# Side-chain changes in a minibinder against a response regulator

The starting design is a 65-residue minibinder that lays two helices against its target, a response regulator transcription factor from Streptosporangiaceae (possibly just one domain of it).

Target sequence: MISVSLIIDNPDLLVIAIASLAADPGCRLLARAGSLPELTERQGDRADVIVVDAALAGPPDGAETLRLLRAAGHRAFALGEDATLVEAPAQSALAPGRLAPAIRALLGVGPQLSGQERAVLLGYASGLTLETAARRAGIQPSTAKKYLERIKRKYADCGRSAYTKVDLARCAREDGLLG

Starting design: MSEAEKAIEEFYRQGYKLLRKLIKEMRRRGKSLDDIIEFAMDFIKKMGLEAKRLEEEFEEFEEER

Here is the predicted structure of the unmutated complex.
């Protein structure tokens, strides 16, 4: 569970950000504010992540707010007018308002996978059959199947659904493994 | 990126573009912030359900070769 605070003074963008967080069980909204001082009053700077409207009027404005938060040691990211995180990897910005996948990618919070587990996941999630993914990784198909079961368990331990090939592909994309 | 993944990406992009327009219209009509947030949450949940259904169809199609 990742706690998120929002500093957004644009009503349209605020609605999308709140709704996006509410739709994802891996994130929760801690506090929202129209400015950095207001967020601090609400103790929202205690969140794991602080998302700041890049166009925040302030004072302080969006750029200065980010600078101050980062100088204080916070994980703070800019939200663009299209509801994407500016610093996120391209695949995490595929859909405006899908904040939680972008946050996970920026934090690098995917499960720890061995090199062999990662190789099997990348092949399988990219569309290869399990047999082809196993050949590419230089292991037997039965061994690759065991690795997929471990990968699924590791994602489940993080509270993330990984039952299907499509689920695994989604998880890998969200973690920045597929590009 | 697969063609299926590109299609799902485009589905989300168009859905959020429409949602943004609907939010602007609801604000112009004087709907409360709470009502608009509730609408947006429902809209996003429905988009996610449809995207998951489409992902499952693409997975089934790929497995039928």
């Amino acid at each position: 569970m990742i706690s998120v605070s929002l500093i957004i003074d644009n009503p349209d963008l605020l609605v999308i950000a709140i709704a996006s967080l509410a739709a994802d069980p891996g994130c929760r909204l801690l506090a929202r504010a129209g400015s950095l001082p207001e967020l601090t009053e609400r103790q929202g700077d205690r969140a794991d992540v602080i998302v700041v409207d890049a166009a925040l009027a302030g004072p302080p404005d969006g750029a200065e707010t980010l600078r101050l938060l980062r100088a204080a040691g916070h994980r703070a990211f800019a939200l663009g007018e299209d509801a994407t995180l500016v610093e996120a990897p391209a695949q995490s910005a595929l859909a405006p308002g899908r904040l939680a996948p972008a946050i996970r990618a920026l934090l690098g919070v995917g499960p720890q996978l061995s090199g062999q587990e990662r190789a099997v996941l990348l092949g399988y999630a990219s569309g290869l059959t399990l047999e082809t993914a196993a050949r590419r990784a230089g292991i037997q198909p039965s061994t690759a199947k065991k690795y997929l079961e471990r990968i699924k368990r590791k994602y489940a331990d993080c509270g993330r659904s990984a039952y299907t090939k499509v689920d695994l592909a989604r998880c890998a994309r969200e973690d920045g493994l597929l590009g | 990126m697969s063609e299926a993944e590109k299609a799902i990406e485009e589905f989300y992009r168009q859905g959020y573009k429409l949602l943004r327009k609907l939010i602007k219209e609801m604000r112009r009509r004087g709907k409360s912030l709470d009502d608009i947030i509730e609408f947006a949450m429902d809209f996003i949940k429905k988009m996610g359900l449809e995207a998951k259904r489409l992902e499952e169809e693409f997975e089934e199609f790929e497995e039928e070769r």

Binder residues Ile23, Ile36, Ile37, Met41 and Ile44 cover a hydrophobic helical face formed by the target's Val15, Ile16, Ile18, Ala19 and Ala22. The binder's Tyr12 and Tyr16 lie against the target loop from Ala95 to Arg98. Salt bridges link binder Glu5, Arg27, Lys52 and Glu55 to target Arg173, Asp12, Asp167 and Arg170, respectively.

Every structure and binding effect here is predicted by computation rather than measured. Each candidate makes one change to the parent, the best design so far.

1. Binder Ala40, in the second helix, only grazes target Val15 and Ala19. What consequence does Ala40→Leu have for binding?

Prediction: Binding becomes weaker, and the parent stays. The candidate cannot be placed reliably on the target. Perhaps leucine is too bulky for a space so near the target helix.

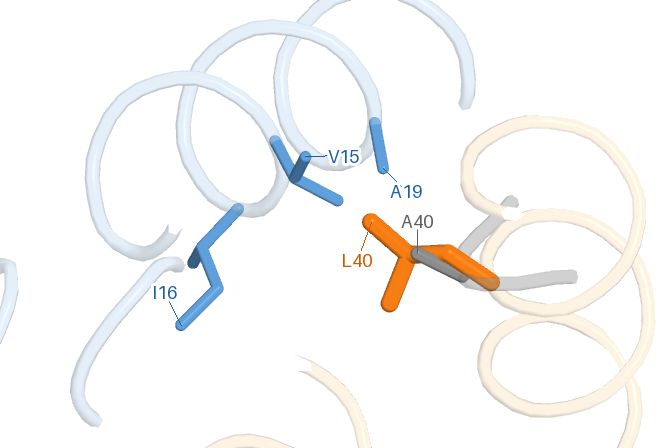
Ala40→Leu overlaid on the parent's pose, with the old side chain gray, the new one orange, and target Val15, Ile16 and Ala19 blue. The close-ups each come from a single predicted structure, whose polar contacts are dashed; the description keeps to bonds found in a majority of the models.

2. Arg65, the binder's last residue, has no lasting contact with the target. What is the net effect of Arg65→Leu?

Prediction: A net loss in binding, so arginine stays. No dependable pose emerges, and the contacts do not explain the loss.

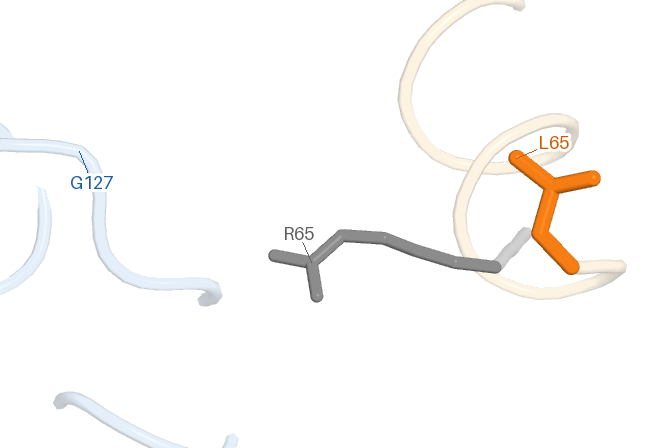
Arg65→Leu, shown with target Gly127.

3. Return to binder Ala40 and its light touch on target Val15 and Ala19. What does Ala40→Thr do to the interaction?

Prediction: It loosens the interaction, and alanine is kept. The binder's placement is again uncertain. Hydrophobic leucine and polar, branched threonine are both larger than alanine, which suggests that room is the constraint here.

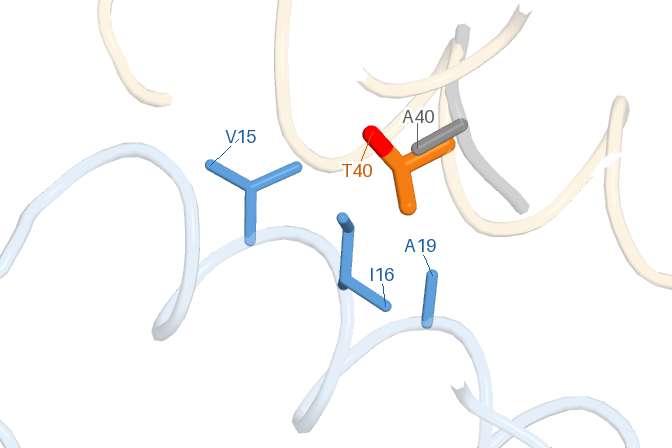
Ala40→Thr overlaid on the parent's pose, beside target Val15, Ile16 and Ala19.

4. Glu9, in the binder's first helix, brushes target Leu94. Does Glu9→Arg undermine what the parent already does well?

Prediction: No, it roughly keeps pace, and the parent is retained. Arginine skims target Ala90 and Ala93, while binder Glu5 loses its salt bridge to target Arg173. In this pose, the charge at position 9 seems to matter little.

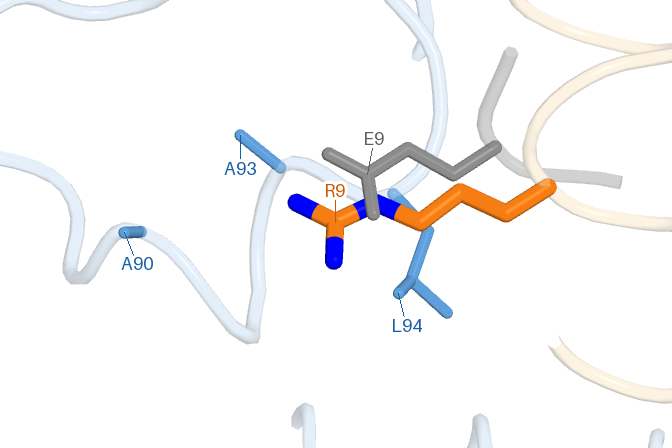
Glu9→Arg, with target Ala90, Ala93 and Leu94.

5. Met41, in the binder's second helix, rests on target Ala19 and Ala22. If the Met41→Leu candidate were made, would it lose grip?

Prediction: No, its grip would tighten, and it becomes the parent. The binder shifts, and leucine settles against target Ala22 and Ala23. Less flexible than methionine, leucine may cover this shallow alanine surface while giving up less freedom of motion.

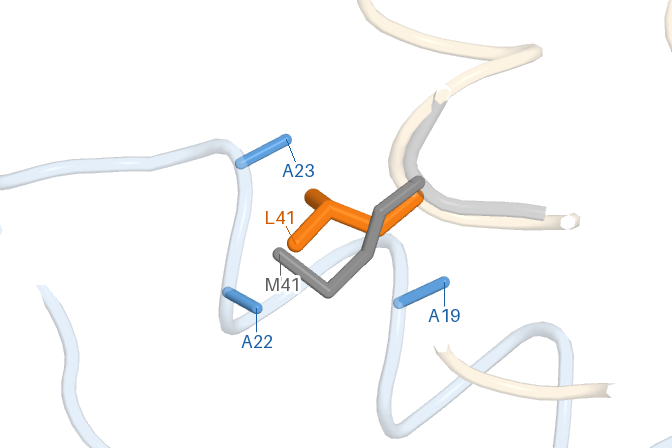
Met41→Leu by target Ala19, Ala22 and Ala23, with the old binder overlaid on the new pose.

6. Nearby on the same helix, binder Ile44 sits against target Ala19. Does Ile44→Met raise, lower or preserve binding?

Prediction: It lowers binding sharply, so isoleucine stays. The candidate has no trustworthy pose. Isoleucine's compact, branched shape may provide a fit that the longer methionine cannot, although both are hydrophobic.

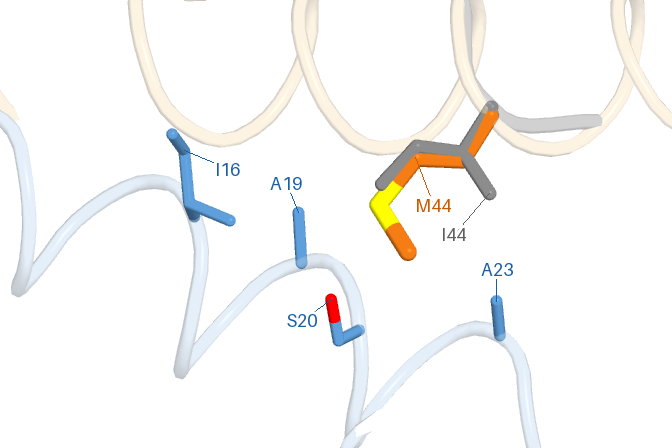
Ile44→Met overlaid on the parent's pose, with target Ile16, Ala19, Ser20 and Ala23.

7. In the current parent's pose, Glu55 on the binder's second helix no longer holds a steady target contact. What follows for binding from Glu55→Asp?

Prediction: Binding becomes weaker, and the change is dropped. The binder moves, and aspartate meets target Thr164 and Lys165, hydrogen bonding to the latter's backbone. Aspartate favors helices less than glutamate does, a cost that may outweigh the new contacts.

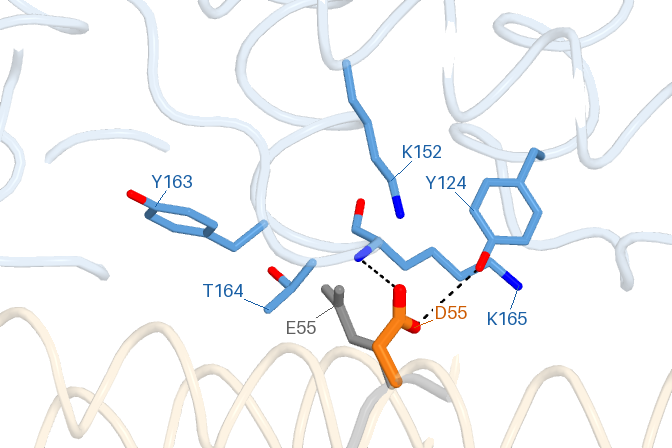
Glu55→Asp in the new pose, with target residues including Tyr163, Thr164 and Lys165.

8. Binder Leu33, early in the second helix, lightly touches target Leu14, Val15 and Arg32. What is the net effect when the parent takes on Leu33→Val?

Prediction: A net loss in binding, so leucine remains. The pose changes and valine keeps no regular contact, though binder Arg27 gains a hydrogen bond to the backbone of target Pro11. Valine may be too short to reach, and it is less suited to a helix.

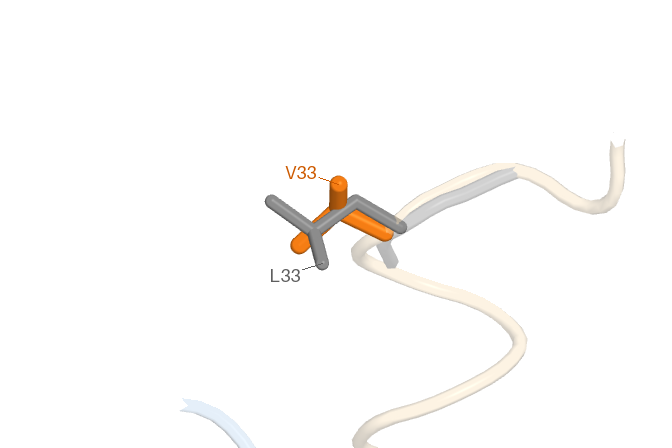
Leu33→Val in the new pose, with no target residue near enough to draw.

9. Tyr16, in the binder's first helix, lies against target Pro96 and Gly97. What does Tyr16→Ala do to the interaction?

Prediction: It loosens the interaction, and tyrosine stays. Alanine still meets target Pro96 but loses Gly97. A broad aromatic ring probably covers this loop in a way that a methyl group cannot.

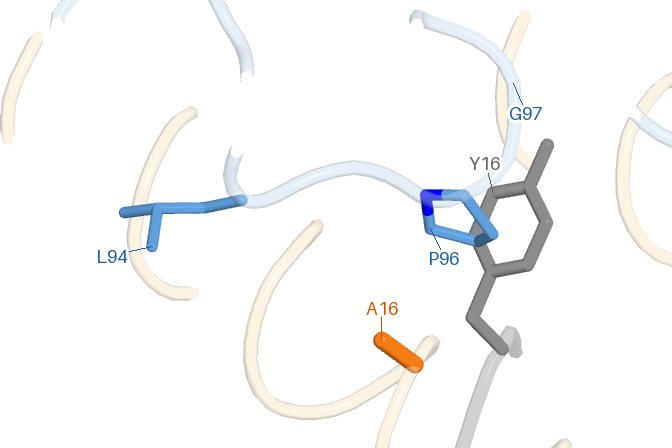
Tyr16→Ala, with target Leu94, Pro96 and Gly97.

10. Binder Glu9 now makes glancing contact with target Gln91, Ser92, Ala93 and Pro96. Does Glu9→Pro undermine the parent's hold?

Prediction: No, it stays about level, and the parent is unchanged. In a shifted pose, proline rests on target Ala93, and binder Glu5 meets target Tyr163. These contacts may offset the strain that proline usually puts on a helix.

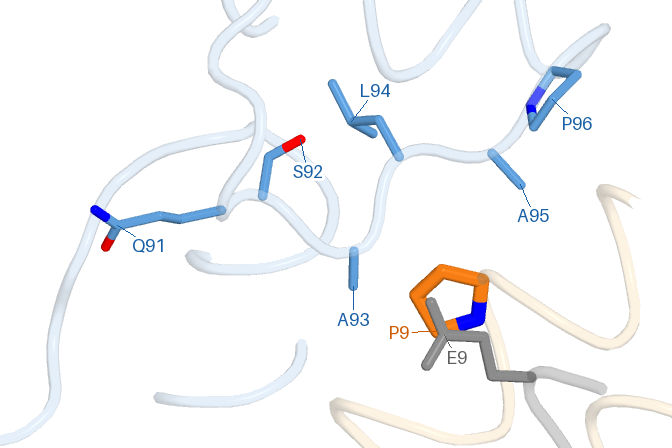
Glu9→Pro beside the target stretch from Gln91 to Pro96.

11. Glu59, late in the binder's second helix, has no persistent target contact in this parent. Would a Glu59→Ser candidate lose grip?

Prediction: No, its grip would tighten, and serine is carried forward. The binder repositions, serine just reaches target Lys165 and Val166, and binder Tyr16 comes off target Pro96. A small, neutral residue may sit more easily here, but the contacts offer no clear explanation.

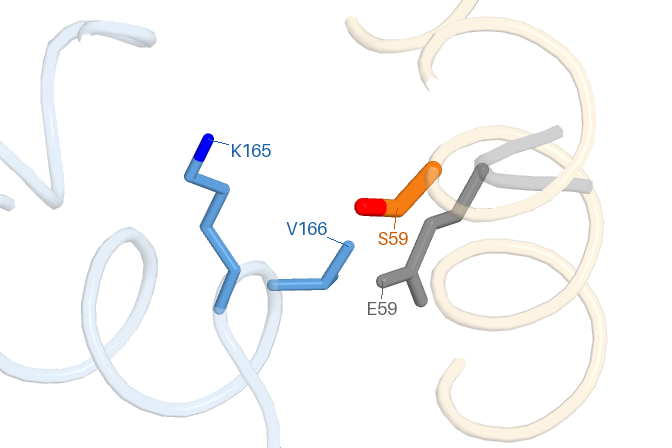
Glu59→Ser in the new pose, with target Lys165 and Val166.

12. Binder Ile44 now presses on target Ala19 and Ser20. Does Ile44→Phe raise, lower or preserve binding?

Prediction: It lowers binding greatly, and the parent stands. The ring reaches target Ile16 and Gly97 as well as Ala19 and Ser20, and binder Arg27 gains contact with target Asp12 as the pose shifts. Despite touching more, the ring may wedge the binder out of a better fit.

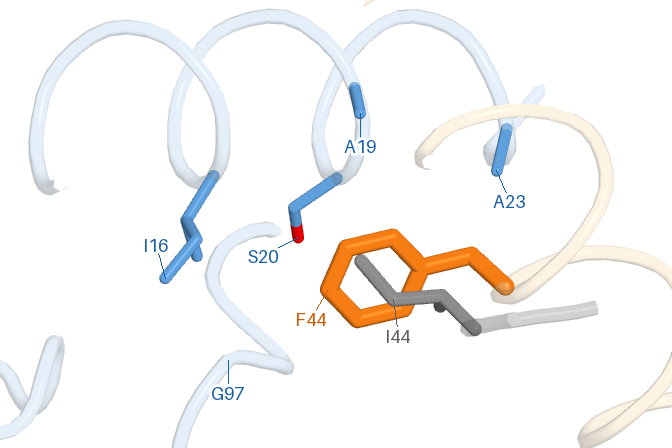
Ile44→Phe, with target Ile16, Ala19, Ser20, Ala23 and Gly97.

13. Leu19, in the binder's first helix, leans on target Ile16. What consequence does Leu19→Met have?

Prediction: Binding becomes much weaker, so leucine is kept. Methionine touches target Ile16 and Pro96 in an altered pose. Binder Tyr16 and Arg27 pick up target Pro96 and Asp12, respectively, but binder Ile23 leaves target Val15. Leucine's shape may be needed to keep the hydrophobic center seated.

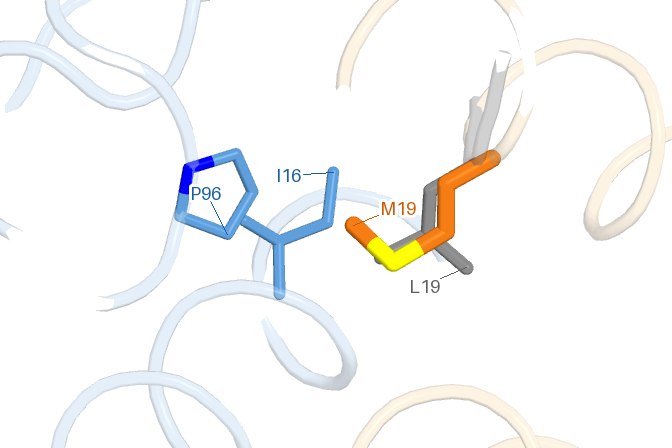
Leu19→Met in the new pose, with target Ile16 and Pro96.

14. Ile8, in the binder's first helix, makes no consistent contact with the target. What is the net effect of Ile8→Val?

Prediction: A net gain in binding, giving a new parent. Valine makes no consistent contact either, but the pose shifts. Binder Glu9 hydrogen bonds to the backbone of target Ala95, binder Leu33 and Ile44 gain target Val15 and Ala23, respectively, and binder Tyr16 loses target Ile16. The benefit appears indirect, perhaps arising from how the binder's helices settle together.

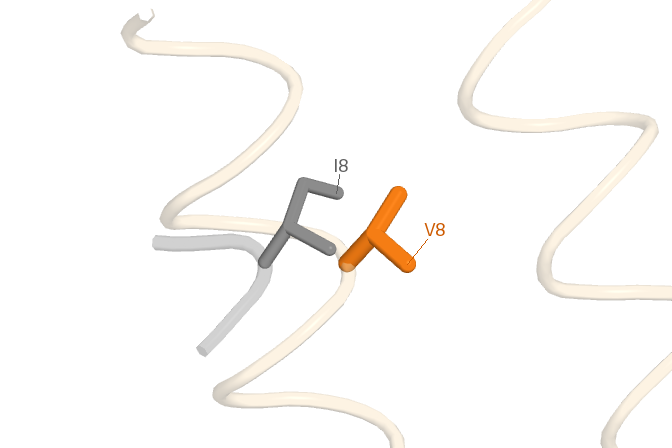
Ile8→Val, with no target residue close enough to show.

15. In this parent, binder Ile44 spans target Ala19, Ser20 and Ala23. What does Ile44→Phe do to the interaction now?

Prediction: It loosens the interaction severely, and isoleucine stays. The ring adds target Ile16 and Gly97 but loses Ala23. As the binder moves, its Tyr16 trades target Arg98 for Ile16, Ala83 and a hydrogen bond to the backbone of Asp82. Taken with the methionine result, this suggests a site that favors isoleucine's compact shape.

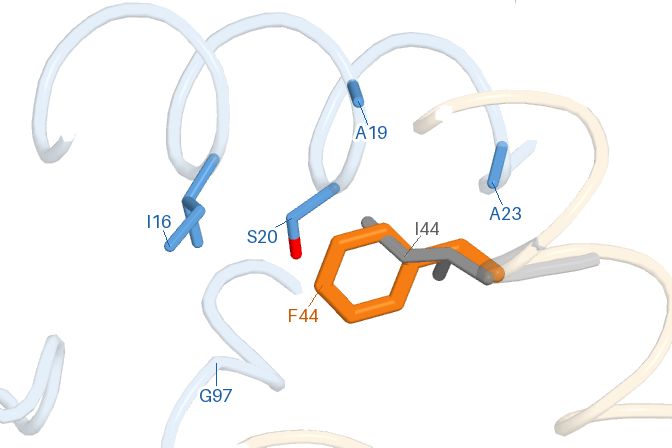
Ile44→Phe in the new pose, with target Ile16, Ala19, Ser20, Ala23 and Gly97.

16. Binder Leu19 still rests on target Ile16. Does Leu19→Asn undermine what the parent does well?

Prediction: Yes, it undermines binding badly and is discarded. No reliable pose is found. A polar amide is probably a poor partner for target Ile16, and since methionine also fares poorly, both shape and hydrophobicity seem to count.

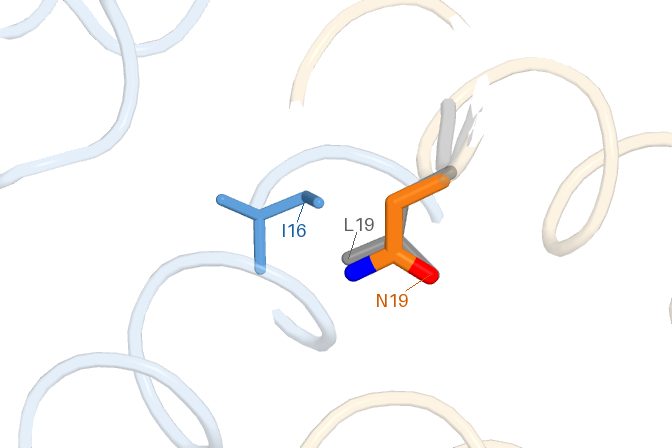
Leu19→Asn overlaid on the parent's pose, with target Ile16.

17. Ile36, in the binder's second helix, contacts target Val15. If Ile36→Arg were made, would the binder lose grip?

Prediction: No, its grip would tighten, and this candidate becomes the parent. Arginine keeps the Val15 contact and forms a salt bridge with target Asp12. Binder Glu9 and Tyr16 gain target Arg98 and Ile16, respectively, while binder Ile23, Leu33 and Lys45 release target Ile16, Val15 and Ala23, in that order. Arginine likely suits this edge of the hydrophobic patch because its hydrocarbon stem covers the valine while its charged tip reaches the aspartate.

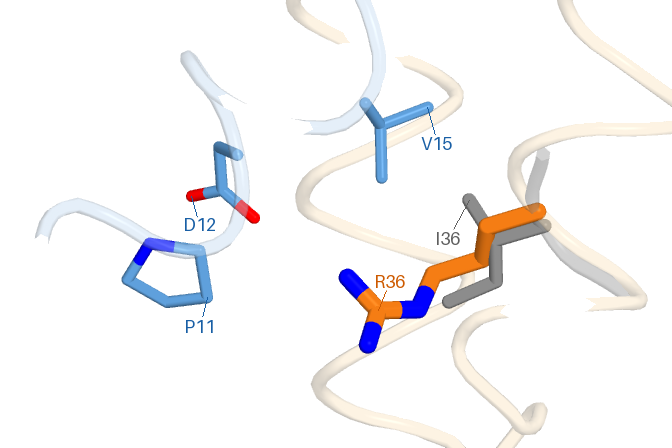
Ile36→Arg, with target Pro11, Asp12 and Val15.

18. Tyr12, in the binder's first helix, lies against target Arg98. Does Tyr12→Trp raise, lower or preserve binding?

Prediction: It lowers binding, so tyrosine remains. Tryptophan keeps the Arg98 contact, but binder Glu9 loses both its contact with target Arg98 and its hydrogen bond to the backbone of Ala95. Binder Arg20 also leaves target Asp82. The larger ring may disturb its neighbors along the loop.

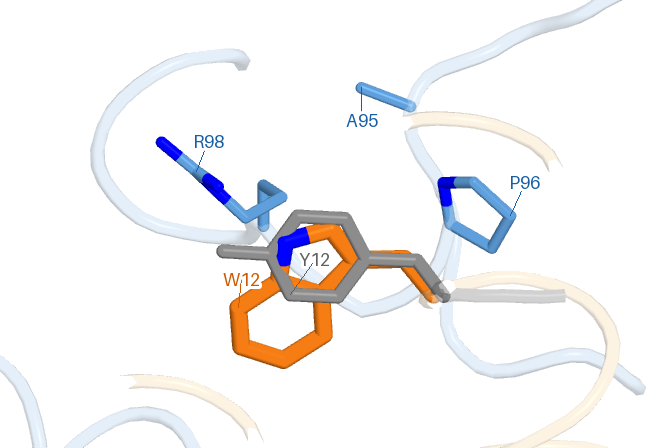
Tyr12→Trp, with target Ala95, Pro96 and Arg98.

The best design overall is candidate 17, which carries Ile8→Val, Ile36→Arg, Met41→Leu and Glu59→Ser. It is predicted to bind far better than the starting design, and its interface is modelled with confidence.

Final design: MSEAEKAVEEFYRQGYKLLRKLIKEMRRRGKSLDDRIEFALDFIKKMGLEAKRLEEEFSEFEEER

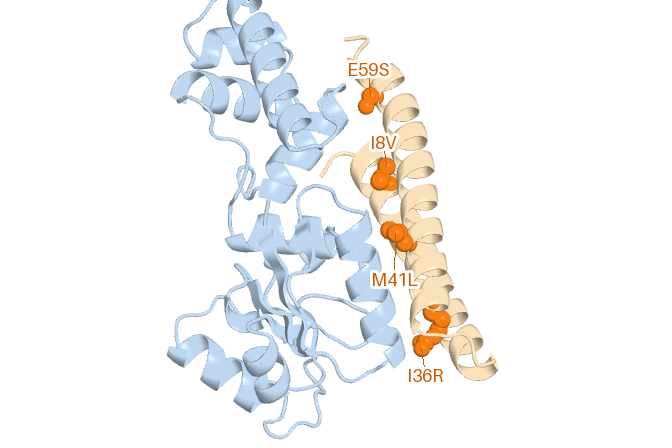
The whole final complex, with the target pale blue, the binder pale orange and the side chains that differ from the start as orange spheres.

So what does this target want from a binder? The predictions favor closely fitted aliphatic side chains on the target helix from Val15 to Ala23: leucine at binder positions 19, 33 and 41, isoleucine at 44, and a small alanine at 40. Binder Ile23 and Ile37 complete that surface, though neither is varied here. At its edge, target Asp12 pairs with binder Arg27 and the favored Arg36.

Along the target loop from Ala95 to Arg98, the predictions favor tyrosine at binder positions 12 and 16. Binder Glu9 also engages this loop in the final model, although earlier parents tolerate its replacement. Farther out, binder Glu5 and Glu55 pair with target Arg173 and Arg170, and the smaller binder residues Val8 and Ser59 are favored despite little or no direct contact.

The predictions argue against extra bulk at binder positions 12, 40 and 44, methionine at 19 or 44, asparagine at 19, shorter side chains at 16, 33 and 55, and leucine at 65. On this target, added contacts alone are a poor guide to predicted binding, and the fit of each side chain appears to matter more.